The target is a DUF5082 family protein from Priestia.

Target sequence: MFDELLVKMLTNNVSHLEEEMALNNKKIMQLQSAHDEISLEQEELMNNANLVNNPQLSSESWAGKYATEFSENRSKLEHAFKEIGNNQVEKVLQTIETKITYLQNQNRSLGESISSVNNRINQLNIEKE

Starting nanobody, numbered sequentially along the chain: QVQLQESGGGLVQAGGSLRLTCALSERSFRLRALGWFRQPPGKEREFVASLNGLDGSTHYTDSVKGRFTISRDNAENTLYLQMNSLKTEDTAVYYCAASRGLSPTDPDKMRYWGQGTQVTVSS

All structures and outcomes here are computed predictions, and experiments might show something different.

## Variant 1

Q: Is R30Y/L54F/R100W predicted to outperform the starting nanobody at binding?

A: No, it underperforms. An aromatic side chain enters each binding loop, replacing arginines in CDR1 and CDR3 and a leucine in CDR2. Neither design can be placed reliably on the target, so contacts cannot explain the decline. The starting nanobody remains the current lead.

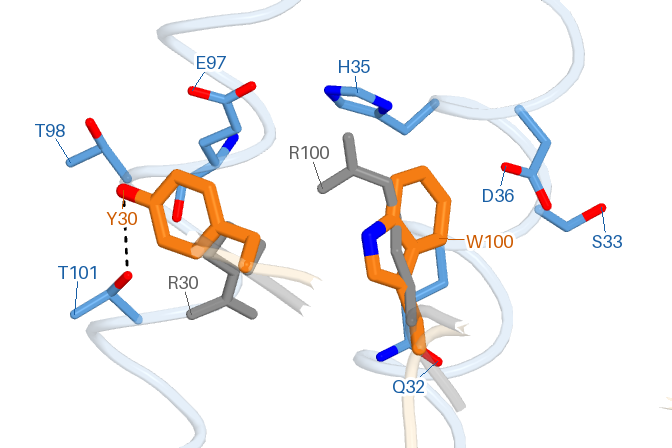
R100W and R30Y (old side chains gray, new orange) near target Q32, D36 and E97 (blue), with the old binder overlaid on the new pose. These views use one predicted model apiece and draw its polar contacts as dashes; the description keeps to bonds found in a majority of the models.

## Variant 2

Q: Where does D55L/G101L/S103L belong: stronger binder, weaker binder or no change?

A: A far stronger predicted binder, and it becomes the current lead. A defined pose emerges against the target's helices. In CDR2, L55 rests against target I100 and Q104. In CDR3, L101 meets target D36 and L40, while L103 lies against target Q32 and hydrogen-bonds through its backbone to D36. The leucines probably supply nonpolar surface that aspartate, glycine and serine lack, though their separate contributions are unknown.

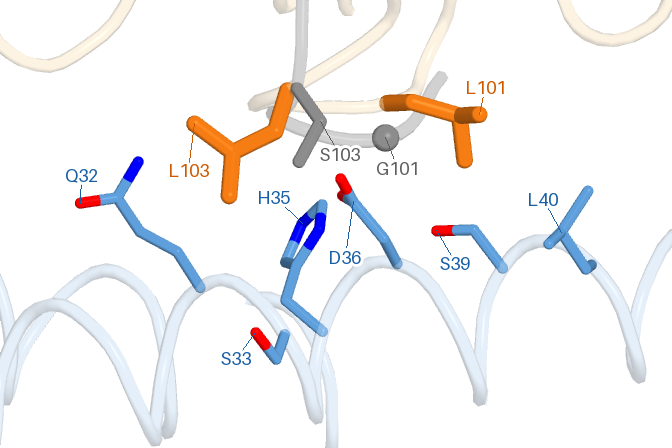
S103L and G101L with target Q32, D36 and L40.

## Variant 3

Q: Would R30K/L54M/L101V be a stronger or a weaker binding candidate than the current lead?

A: Far weaker, the prediction suggests. In the lead, R30 in CDR1 forms a salt bridge with target E97, L54 touches target E97 and I100, and L101 touches target D36 and L40. The variant has no dependable pose. Each change keeps its residue's broad chemical class, so side-chain shape and reach may matter.

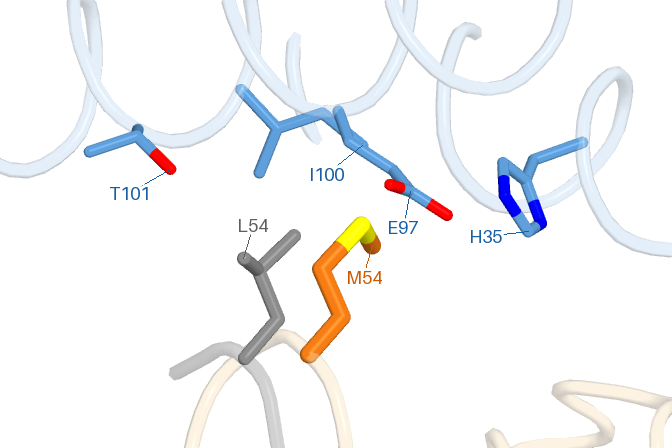
L54M with target E97, I100 and T101.

## Variant 4

Q: Does L55Q/Y112T outperform the current lead in modelled binding?

A: Yes, and both changes carry forward. Like the leucine before it, Q55 sits against target I100 and Q104, but it adds a hydrogen bond to target Q32 and a backbone hydrogen bond to Q104. Binder position 112 in CDR3 makes no lasting contact either way, and binder R100 loses a salt bridge with target E90. The new bonds may help, but neither change is tested alone.

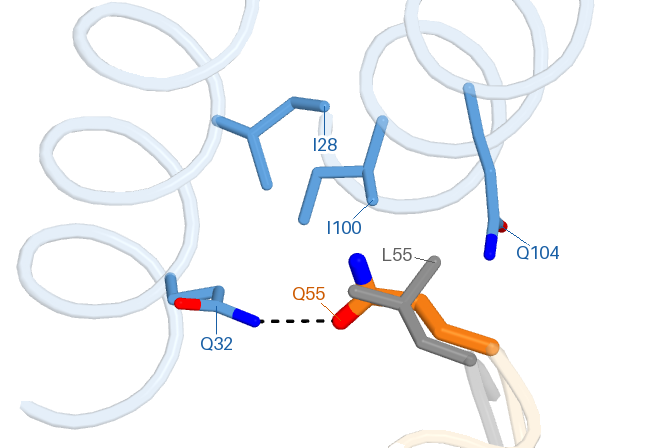
L55Q with target Q32, I100 and Q104.

## Variant 5

Q: Which bin fits F29S/G53L/Q55L: stronger binder, weaker binder or no change?

A: Stronger binder, as computed, making it the current lead. The restored L55 gives up glutamine's hydrogen bonds but stays against target I100 and Q104. Binder positions 29 in CDR1 and 53 in CDR2 have no persistent target contact before or after. The contacts do not explain the gain, although those hydrogen bonds appear dispensable.

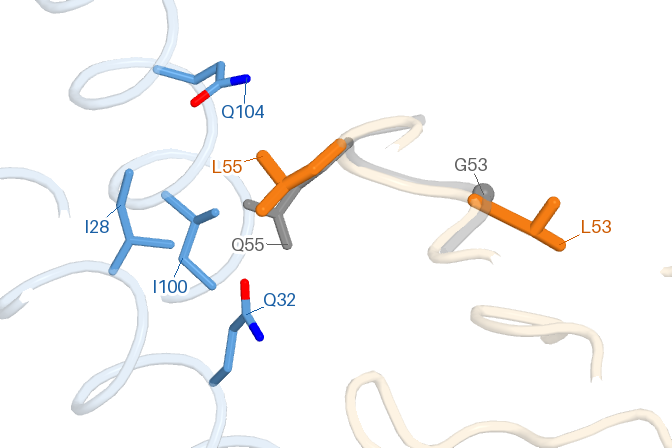
Q55L and G53L with target Q32, I100 and Q104.

## Variant 6

Q: Would L55D/L101G/L103Y make a stronger or a weaker candidate?

A: Much weaker, by prediction. D55 only grazes target Q104, and G101 only brushes target H35, D36 and S39, where both leucines had packed against the helices. Binder L54 also loses target I100. Y103 preserves leucine's contacts with target Q32 and D36, so lost packing at the other two positions is the likelier cause.

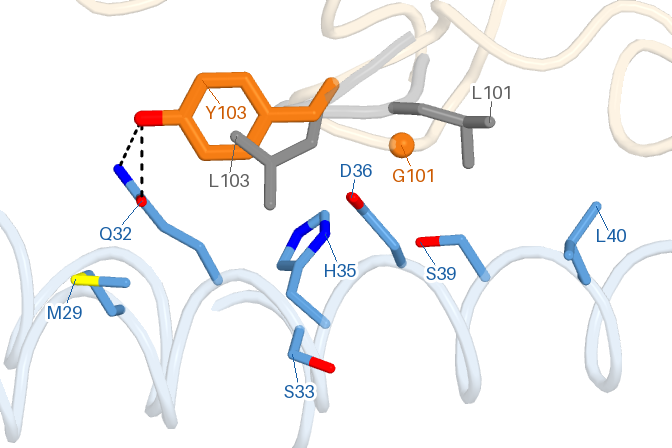
L103Y and L101G with target Q32, D36 and L40.

## Variant 7

Q: Is L55F/L102P/K109A expected to outperform the current lead?

A: No, it underperforms badly and has no reliable pose. In the lead, L55 contacts target I100 and Q104, and K109 in CDR3 contacts target L40. Binder L102 lies against target Q32 and H35, with a backbone hydrogen bond to D36. Proline lacks an amide hydrogen and could disrupt that bond, though bulkier phenylalanine or shorter alanine could also be responsible.

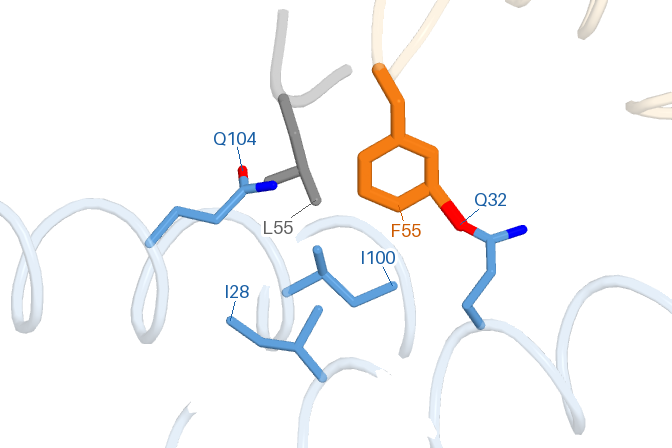
L55F with target I28, I100 and Q104.

## Variant 8

Q: How would you sort S28D/K109R: stronger binder, weaker binder or no change?

A: Essentially no predicted change, so the lead stays. Binder position 28 in CDR1 makes no stable contact with either side chain. R109 leans on target L40 as lysine does, plausibly because both have long hydrocarbon stems. Binder L103 gains contact with target M29 without evident benefit.

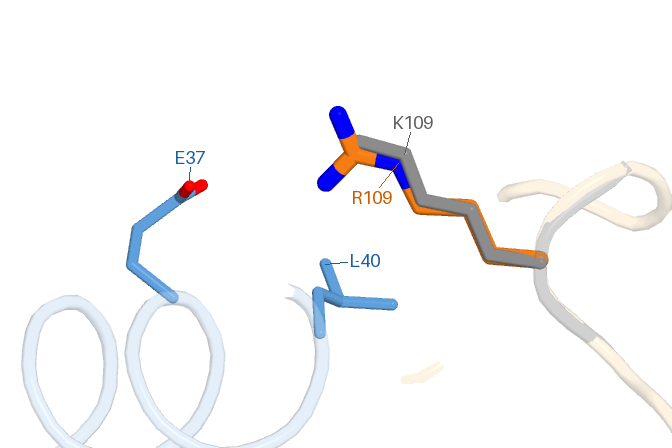
K109R with target E37 and L40.

## Variant 9

Q: Is L55D/L101G/L103S a stronger or a weaker binding candidate?

A: Far weaker, as modelled. These reversions exchange leucine packing for a hydrogen bond from D55 to target Q104 and glancing contacts at G101. S103 keeps the backbone bond to target D36 but loses Q32. Binder L54, K109 and R111 lose their contacts with target I100, L40 and E43, respectively, while binder R100 gains contacts with target S39 and E43. The new interactions seem a poor substitute for nonpolar packing.

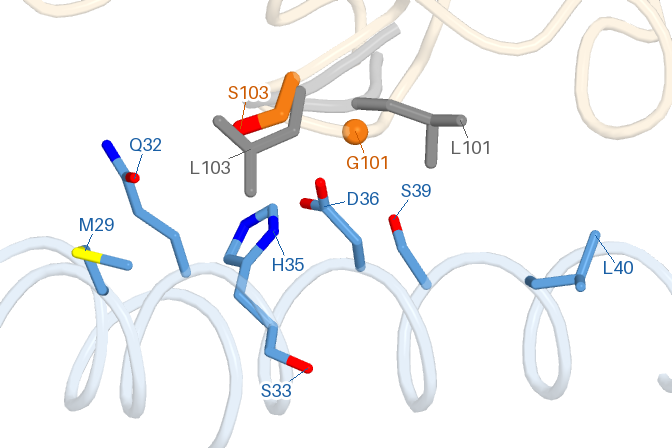
L103S and L101G with target Q32, D36 and L40.

## Variant 10

Q: Does R100N/L102H/L103R beat the current lead in predicted binding?

A: No, it falls far behind. In the lead, R100 hydrogen-bonds to target Q42, while L102 and L103 lie against target Q32 and make backbone bonds to D36. The variant cannot be placed with confidence. Polar and charged replacements may suit this leucine-covered patch poorly, and asparagine may be too short to reach Q42.

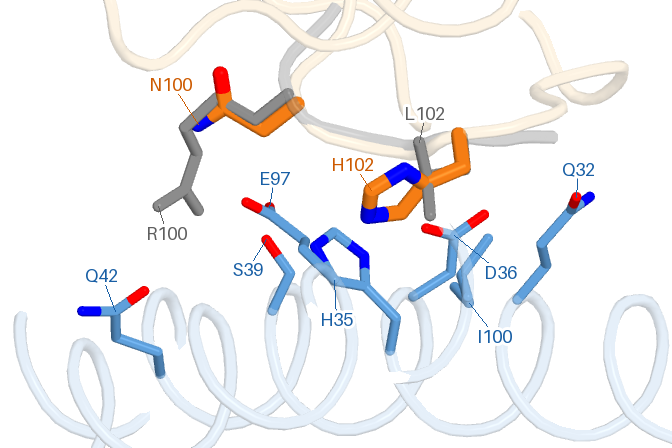
L102H and R100N near target Q32, H35 and Q42, with the variant overlaid on the earlier design's pose.

## Variant 11

Q: Does R32L/L101D/R111K sort as stronger binder, weaker binder or no change?

A: A much weaker predicted binder, with no trustworthy pose. The lead's R32 in CDR1 and R111 in CDR3 form salt bridges with target E97 and E43, respectively. Leucine cannot make the first, and lysine may alter the second. Aspartate at binder position 101 would also put negative charge beside target D36 and nonpolar L40. Any of these could contribute.

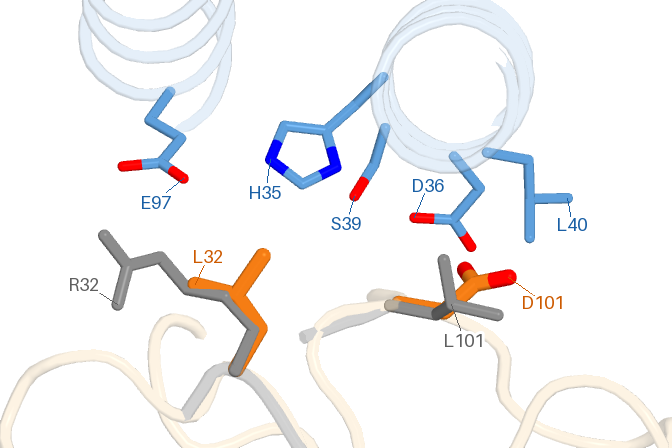
L101D and R32L near target D36, L40 and E97, with the variant overlaid on the earlier design's pose.

## Variant 12

Q: Would T58L/K109R be a stronger or a weaker candidate?

A: Neither: predicted binding is about equal, and the lead stays. Binder position 58 in CDR2 has no consistent contact before or after. R109 retains lysine's contact with target L40 and adds a salt bridge to target E37. The cost of shedding water from both charges may offset the attraction.

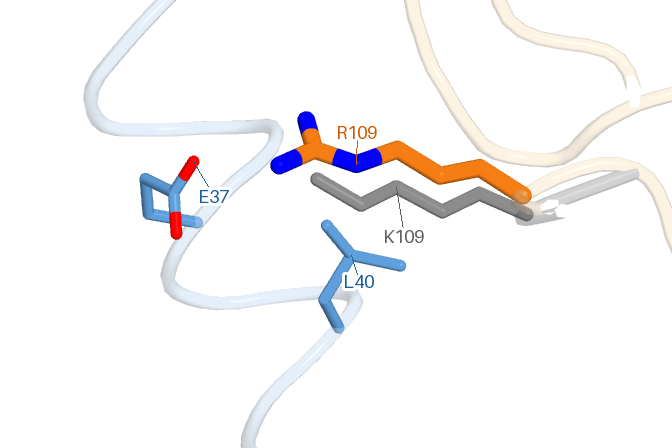
K109R with target E37 and L40.

## Variant 13

Q: Is L55D/L101G/K109R computed to outperform the current lead?

A: No, it underperforms by a wide margin, and its placement is uncertain. K109R is tolerated in variants 8 and 12, so suspicion falls on removing the leucines that cover target I100 and Q104, and D36 and L40. Keeping binder L103 does not compensate.

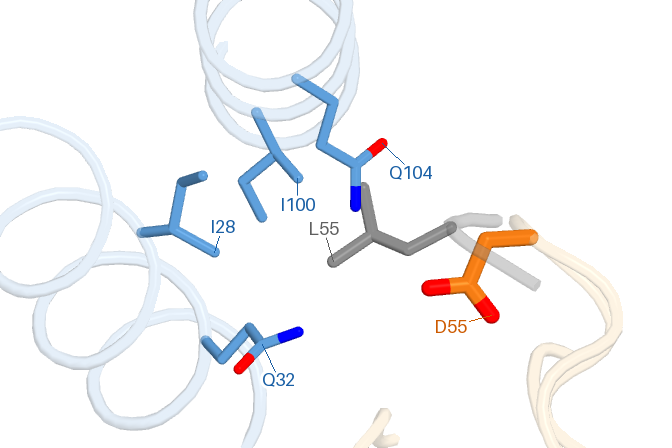
L55D with target Q32, I100 and Q104.

## Variant 14

Q: Which describes R32K/N52P: stronger binder, weaker binder or no change?

A: Weaker binder, by prediction. K32 keeps the salt bridge to target E97 but loses arginine's packing against it. In CDR2, P52 loses asparagine's faint contact with target Q32. Binder L54 and L55 both leave target I100, and L55 replaces L54 against E97. Proline may be reshaping the loop, though its effect is not isolated.

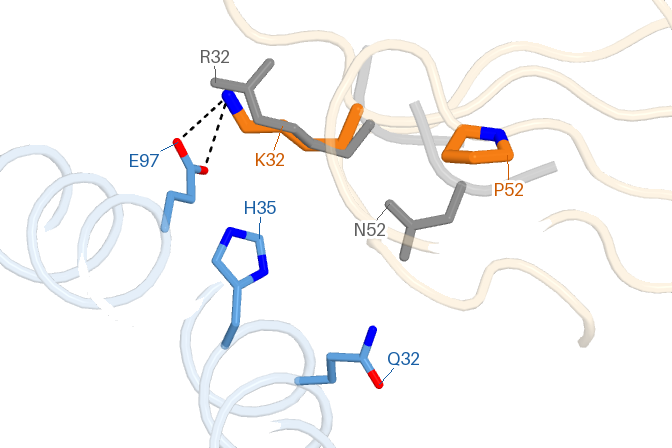
R32K and N52P with target Q32, H35 and E97.

## Variant 15

Q: Would L54Y/L101Y/L103S be a stronger or a weaker binding candidate?

A: It is expected to be far weaker, and no convincing pose emerges. Tyrosines may be too bulky where L54 meets target E97 and I100 and where L101 meets target D36 and L40. Serine offers less surface than L103 for covering target Q32. These effects cannot be separated.

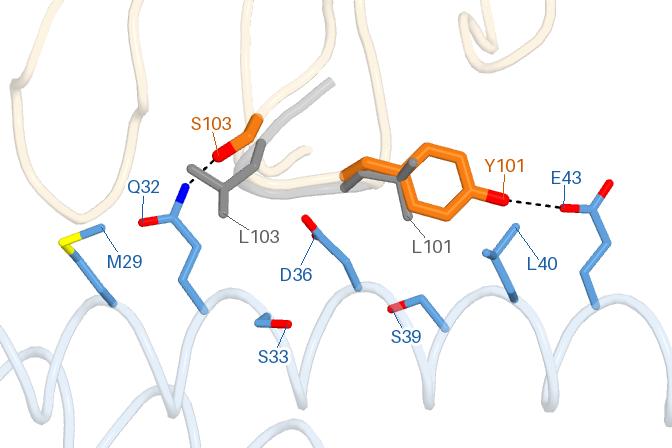
L101Y and L103S with target Q32, D36 and L40.

## What the target wants

The best design is variant 5, which carries F29S/G53L/D55L/G101L/S103L/Y112T. It is predicted to bind far better than the start, with moderate confidence in its interface.

Final sequence: QVQLQESGGGLVQAGGSLRLTCALSERSSRLRALGWFRQPPGKEREFVASLNLLLGSTHYTDSVKGRFTISRDNAENTLYLQMNSLKTEDTAVYYCAASRLLLPTDPDKMRTWGQGTQVTVSS

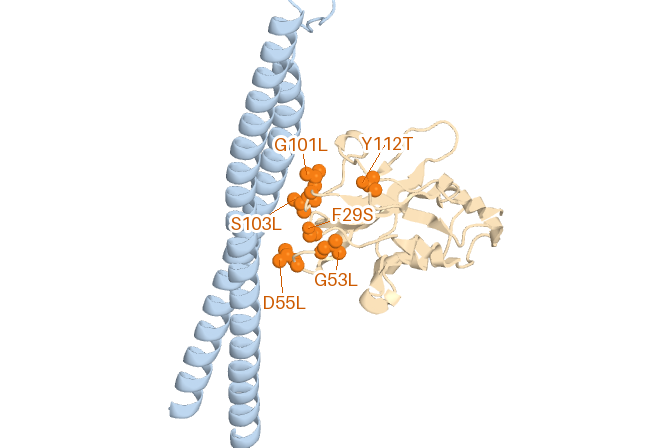
The final complex, with the target pale blue, the binder pale orange and side chains that differ from the start as orange spheres.

The predictions favor medium-sized nonpolar side chains against the target's helices. In CDR3, L101, L102 and L103 cover target Q32, H35, D36 and L40, with backbone hydrogen bonds from the last two to D36. In CDR2, L54 and L55 cover target E97, I100 and Q104, and glutamine also works at position 55.

Around this core, the favored design uses long, positively charged side chains. Binder R32 and R111 pair with target E97 and E43, and binder R100 hydrogen-bonds to target Q42. Either lysine or arginine at binder position 109 suits target L40.

The predictions disfavor pairing aspartate at binder position 55 with glycine at 101. Variants with aromatics at 54, 55 or 101, proline at 52 or 102, or charge within the CDR3 leucine stretch also fare poorly. Because every variant combines changes, these cautions about single positions remain inferences.